Engineer: A proline on a helix sits at the center of this site on a bacterial PadR-family transcription regulator, and the binder is a nanobody.

The target sequence is: MEHQELLSGFIRPHVLHHAAEGNLYGNWMIEELAHHGYRISPGTLYPMLHAMERKGYLTSRVERAGRSQRRIYRATPYGMEALTMAREKIRELFHEVAPEDRGA

The starting nanobody is: EVQLVESGGGVVQPGGSLRLSCAASGFTISDNIMYWYRQAAGIERELIAAITRVGVLYYVDSVKGRFTISRDNSENTMYLQMNSLRAEDTGLYYCARLREGYPPYLVWTAEGLSWGQGTLVTVSS

In silico complex, binder last:
Amino acid sequence: MEHQELLSGFIRPHVLHHAAEGNLYGNWMIEELAHHGYRISPGTLYPMLHAMERKGYLTSRVERAGRSQRRIYRATPYGMEALTMAREKIRELFHEVAPEDRGA
Amino acid sequence: EVQLVESGGGVVQPGGSLRLSCAASGFTISDNIMYWYRQAAGIERELIAAITRVGVLYYVDSVKGRFTISRDNSENTMYLQMNSLRAEDTGLYYCARLREGYPPYLVWTAEGLSWGQGTLVTVSS
């Protein structure tokens, strides 16, 4: 995937943002990221979610989904704190690297 | 020496209100993510609310909209305002912080924290 290493750095803040707003399902997150132009496979996203949970950014629970089960993620207090700090860094970066609007 | 002292518990009727306090000494409350836990009889302590170092508030769904966490940094004290109390809110309430060097995921199993002695809240008619 072209430029994936550069652009994939934005995926974790996306995950935290949605997990802070409500229940986050992995399959929904794949579709939401695709809407924003991020192509990520289940084989990449689910290990990322698990690692974020292990580090304390997310918590999860298992929910029945028909005849199978699915895992729901939510941001923890530690994750919500990290998201607030990430938002500040994103704002700083945007103002530094994005042209204002000139004819733009 | 790290100490946490909870107070403000009591007996209240359903629909009533209580305000809990957590006085901290031996550390600065605003340098820590601070947590409220509750423990009903026969149940493990459960996280119910938190306030982060940057002032972001967290609540579990069962208390959201009814409980409000806050802190007064000048008094090194955290508060939990509990409104619209229900029978299932009965239990011991603890304030806590994660000890230095302990990973954040331990808050879910109530491990690695410094605790107060708890304050009892009883909601009964």

How do they meet?

Analyst: That proline, target P77, is surrounded by binder Y35, A50, T52, Y58 and W108, while binder R53 pairs with nearby target E81. Numbering runs sequentially along each chain, with no antibody scheme. Every structure and outcome here is a computed prediction, untested by experiment.

Engineer: What happens with R53Y and V54A together in CDR2?

Analyst: Predicted affinity falls sharply. R53 had a salt bridge and a backbone hydrogen bond to target E81, and V54 lay against target E81 and T84. The mutant has no reliable pose, and neither substitution can be blamed alone.

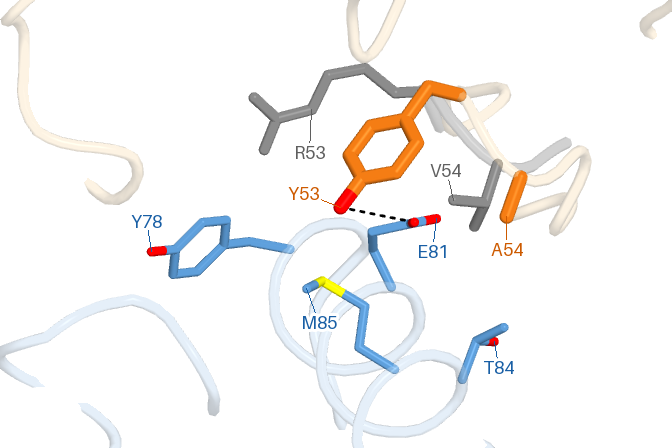
R53Y and V54A near target E81 and T84, with old side chains gray, new ones orange and target residues blue. Dashes in these pictures mark polar contacts in a single prediction; the discussion ignores those that don't recur across predictions.

Engineer: And Y58W, also in CDR2?

Analyst: Predicted affinity rises, making this the working design. Tryptophan keeps tyrosine's contacts with target T76, P77 and M80 and adds a hydrogen bond to the target backbone at A75. Its ring NH is probably better placed for that than the tyrosine hydroxyl.

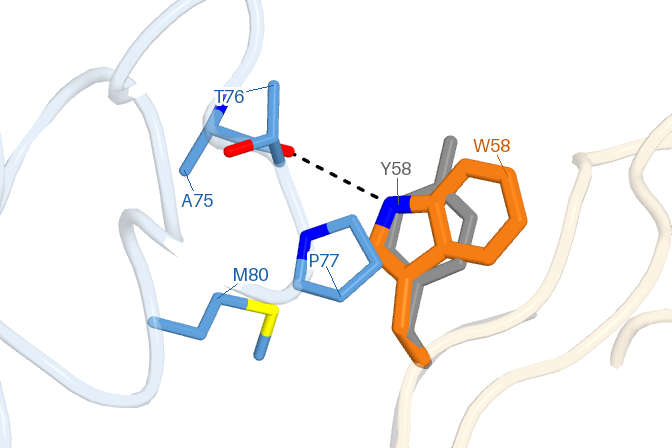
Y58W beside target A75, T76, P77 and M80.

Engineer: On that background, what about T52S with R53S?

Analyst: There is a large fall in predicted affinity. These CDR2 residues had covered target P77 and E81. Serines offer less surface and no charge, though without a dependable pose their contacts are unknown.

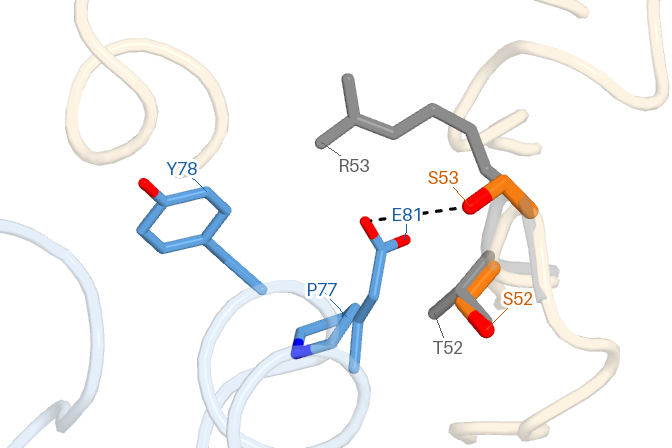
T52S and R53S near target P77, Y78 and E81.

Engineer: How does W58L fare with W108Y in CDR3?

Analyst: Predicted affinity falls. L58 still meets target P77 and M80 but loses T76 and the A75 hydrogen bond. Binder Y108 takes up a bond to that backbone, yet framework D61 loses a salt bridge to target R74. With so much shifting, the cause stays unassigned.

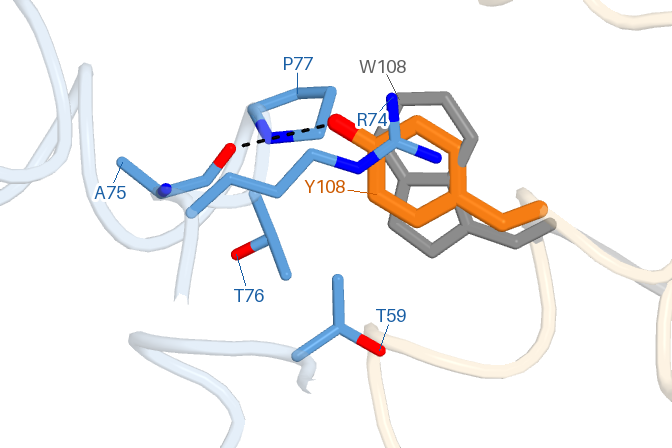
W108Y near target T59, R74 and A75, with the old binder laid onto the new pose.

Engineer: What does V54S do by itself?

Analyst: Predicted affinity holds about level, so the working design keeps valine. Serine only grazes target E81 and T84, where valine packed. That packing may matter little, or a new backbone hydrogen bond from binder Y59 to target R74 may compensate.

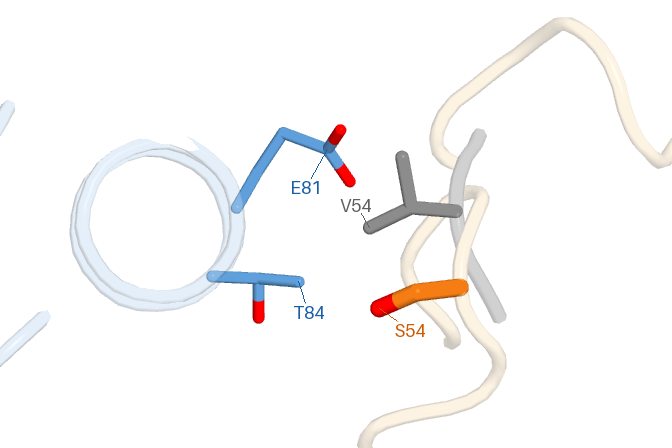
V54S beside target E81 and T84.

Engineer: And T52S alone?

Analyst: Predicted affinity falls steeply, and no trustworthy pose emerges. Threonine rested on target P77 and E81. Serine lacks only its methyl group, which suggests that this small branch fills space or steadies the loop.

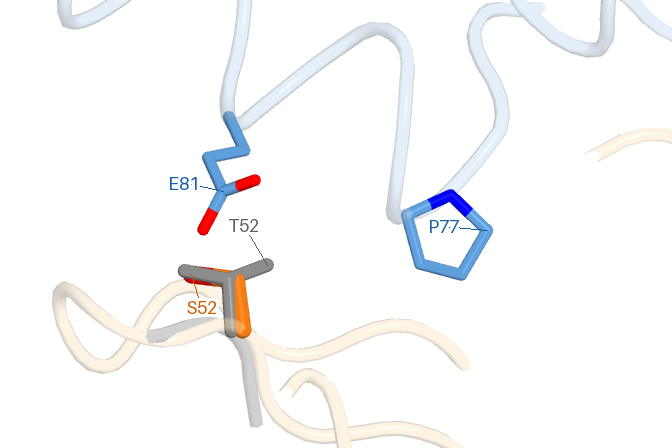
T52S beside target P77 and E81.

Engineer: What about W108M in CDR3?

Analyst: It raises predicted affinity and joins W58 in the working design. Methionine touches target T59 and T76 as tryptophan did. Framework L47 gains contact with target P77, while binder T52 loses it and W58 leaves target M80. A flexible chain may fit more easily, but the contacts don't clearly explain the gain.

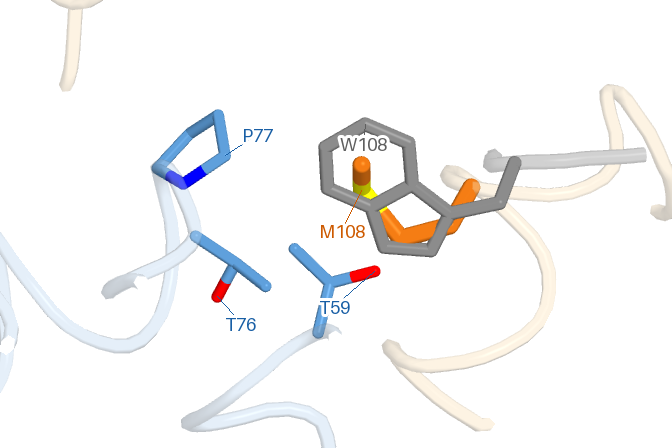
W108M near target T59, T76 and P77.

Engineer: Back in CDR2, what does R53I do?

Analyst: Predicted affinity falls. The backbone hydrogen bond to target E81 survives, but the salt bridge and packing go. Binder T52 and V54 gain hydrogen bonds to that glutamate, apparently too little to replace arginine's long, charged side chain.

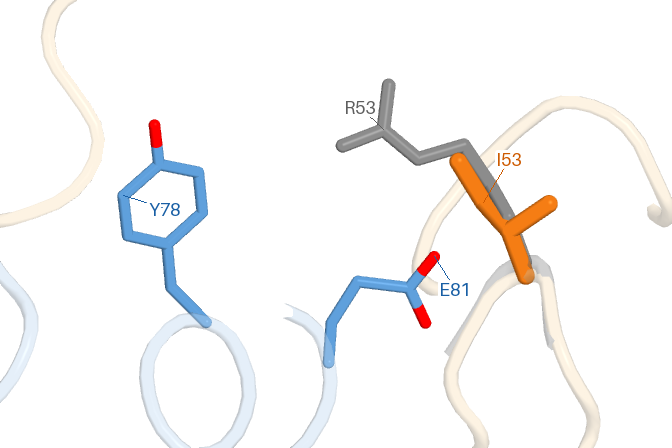
R53I near target Y78 and E81.

Engineer: Suppose L57T comes with W58Y.

Analyst: The pair lowers predicted affinity. Binder position 57 hardly reaches target M80 either way. Tyrosine regains target M80 but gives up the A75 hydrogen bond, the likelier cause given the earlier result for Y58W alone.

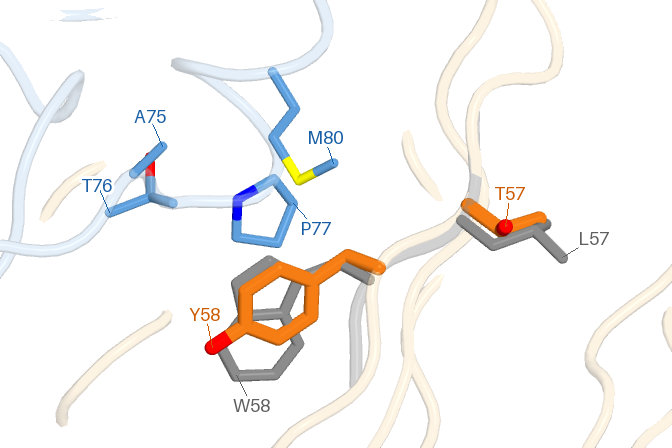
L57T and W58Y near target A75, P77 and M80.

Engineer: How about W58I?

Analyst: Predicted affinity falls a long way. Isoleucine touches target P77 and M80 but loses T76 and has no side-chain donor for the A75 backbone. Being hydrophobic seems insufficient here.

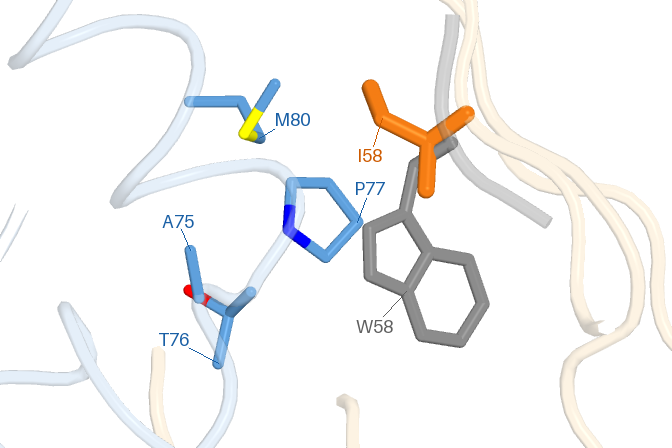
W58I beside target A75, T76, P77 and M80.

Engineer: And W58S?

Analyst: Again the fall in predicted affinity is large. Only the contact with target P77 remains. Serine can donate a hydrogen bond, but is presumably too short to reach target A75.

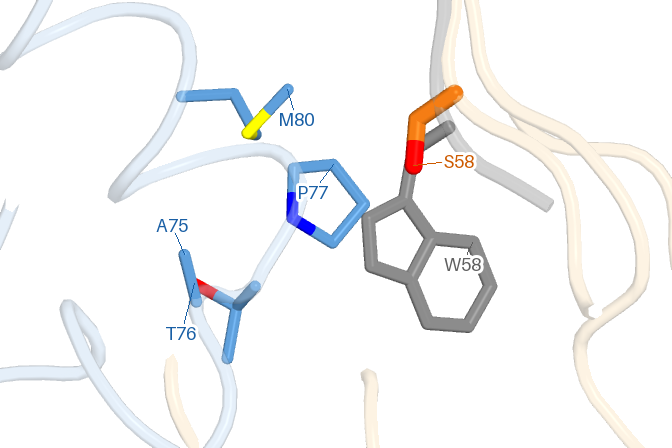
W58S beside target A75, T76, P77 and M80.

Engineer: What follows from I33L in CDR1 with L106D in CDR3?

Analyst: Predicted affinity falls heavily, for reasons the contacts don't show. L33 keeps target Y78 and E81 and adds P77, while binder position 106 has no lasting target contact before or after. Altered branching or the new charge could be responsible.

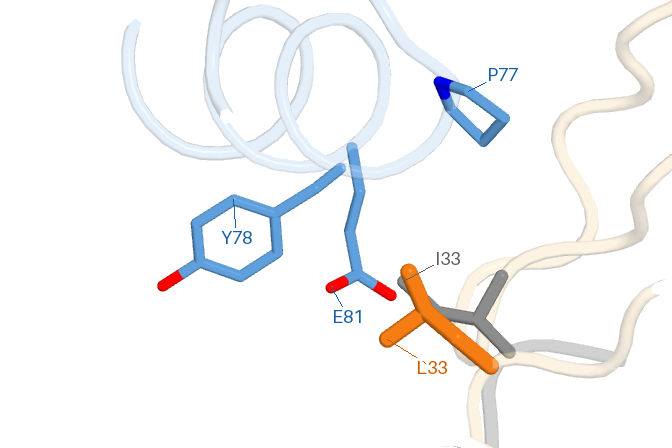
I33L near target P77, Y78 and E81.

Engineer: What about A50R in CDR2?

Analyst: This mutant's predicted affinity falls sharply, and it cannot be placed reliably. Alanine sat directly against target P77, so there is probably no room for a long, charged side chain.

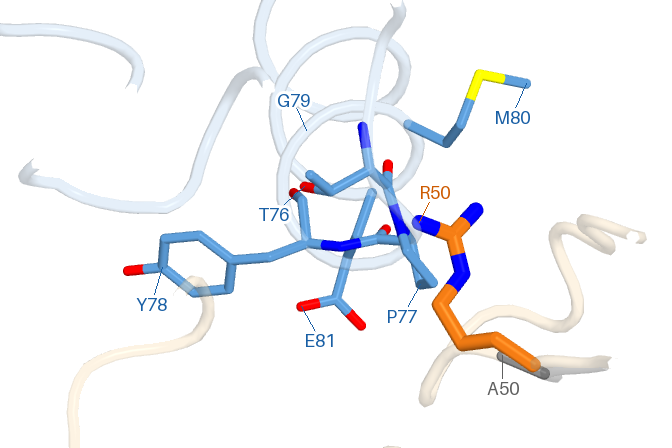
A50R laid onto the earlier design's pose, near target T76, P77 and M80.

Engineer: And Y35L in CDR1 with R53K?

Analyst: Predicted affinity falls far below the working design's. L35 loses tyrosine's contact with target P77, and K53 merely brushes target E81, forming no salt bridge despite its charge. Binder I33 and V54 lose packing too. Either substitution, or both, could drive this.

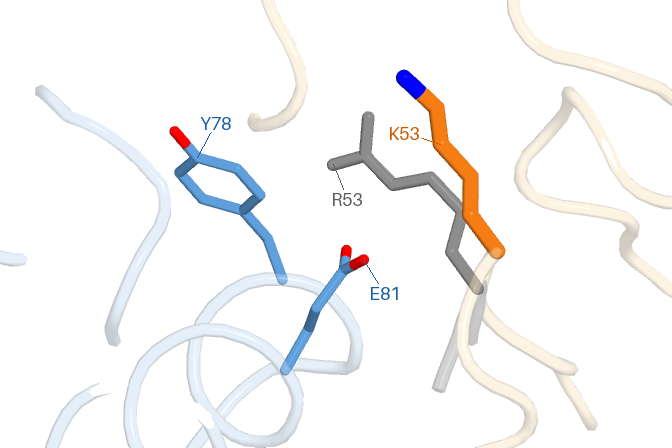
R53K near target Y78 and E81.

Engineer: How do I33M and T52M do together?

Analyst: They bring a steep fall in predicted affinity. M33 loses target Y78 and scarcely meets E81. M52 reaches target P77 and E81, but binder R53 loses its backbone hydrogen bond and packing on that glutamate. The longer chains may displace CDR2, though their effects aren't separated.

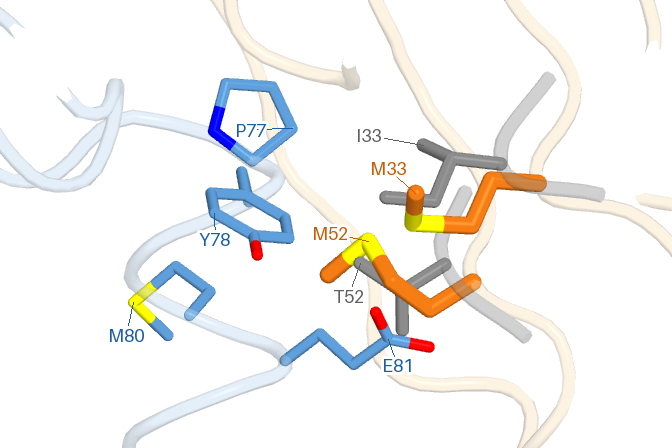
I33M and T52M near target P77, Y78 and E81.

Engineer: What does V54D give?

Analyst: Predicted affinity falls. Aspartate replaces valine's packing with a negative charge close to target E81. Since neutral serine was tolerated here, repulsion is a likelier reason than lost packing.

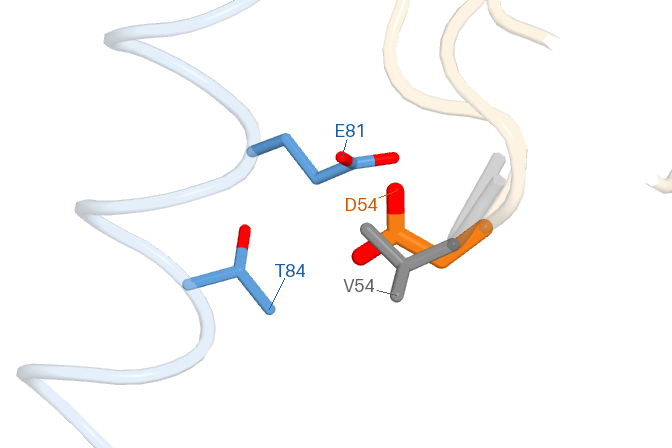
V54D beside target E81 and T84.

Engineer: What about V56T in CDR2 with Y105R in CDR3?

Analyst: Predicted affinity rises, and both enter the working design. Threonine, shaped much like valine, stays against target M80 and turns packing on T84 into a hydrogen bond. R105 lies against target R54 despite their like charges, where tyrosine only skimmed target E53, R54 and G56. Neither substitution can claim the gain alone.

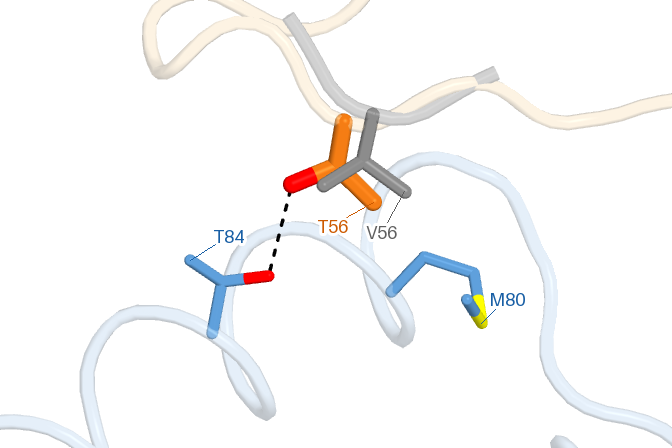
V56T beside target M80 and T84.

Engineer: And P104F in CDR3?

Analyst: Predicted affinity is essentially unchanged, so proline stays. Phenylalanine rests on target Y78 as proline did, and its larger ring finds no new partner.

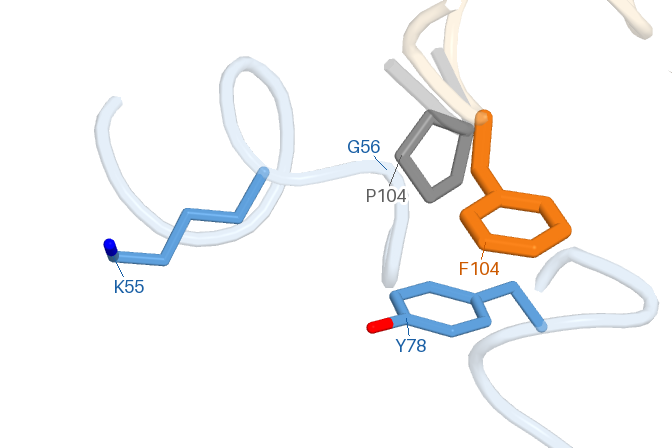
P104F near target K55, G56 and Y78.

Engineer: How about P104Y?

Analyst: That also leaves predicted affinity about the same. Tyrosine keeps the contact with target Y78, and its hydroxyl adds no evident interaction. Proline is retained.

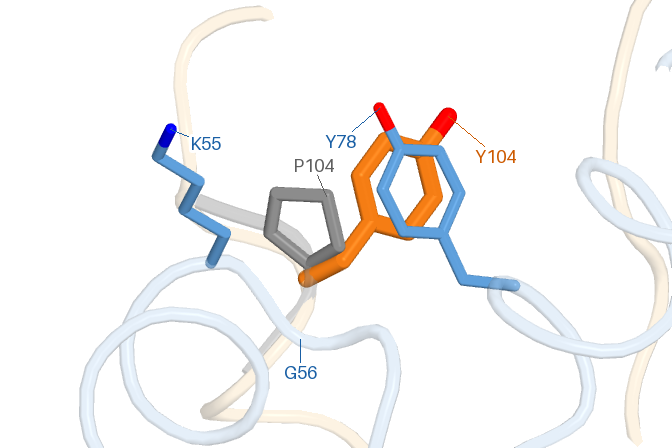
P104Y near target K55, G56 and Y78.

Engineer: Which design is best overall?

Analyst: The one carrying V56T, Y58W, Y105R and W108M. Its predicted affinity is far above the starting nanobody's, and its interface is modelled with confidence.

Its sequence is: EVQLVESGGGVVQPGGSLRLSCAASGFTISDNIMYWYRQAAGIERELIAAITRVGTLWYVDSVKGRFTISRDNSENTMYLQMNSLRAEDTGLYYCARLREGYPPRLVMTAEGLSWGQGTLVTVSS

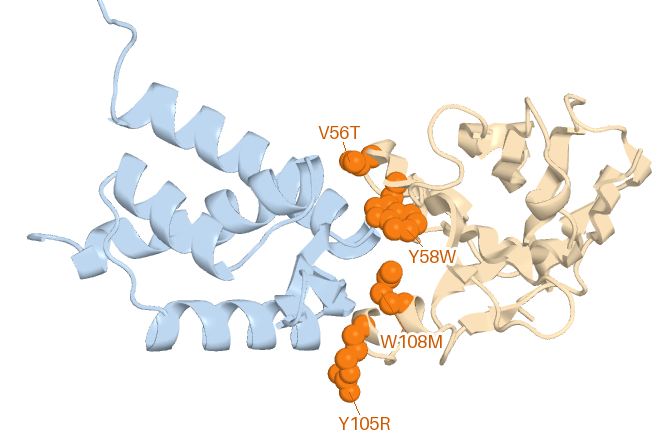
The final complex, with the target pale blue, the binder pale orange and side chains that differ from the start as orange spheres.

Engineer: What does this target want from a binder?

Analyst: The predictions favor a close fit around target P77 and a charged partner for target E81, supplied mostly by CDR2. On the binder, that means a small alanine at 50, threonine at 52, arginine at 53, and tryptophan at 58 to combine packing with a hydrogen bond to the target backbone. Methionine is preferred to tryptophan at 108, and T56 with R105 is favored as a pair. Binder I33 and Y35 seem worth keeping, though they change only alongside other substitutions.

There is more freedom at binder position 104, which accepts proline or the aromatic rings tried, and at 54, which accepts valine or serine. The predictions argue against a negative charge beside target E81 and, on the binder, against arginine at 50, trimming 52 to serine, giving up the salt bridge at 53, or smaller side chains at 58.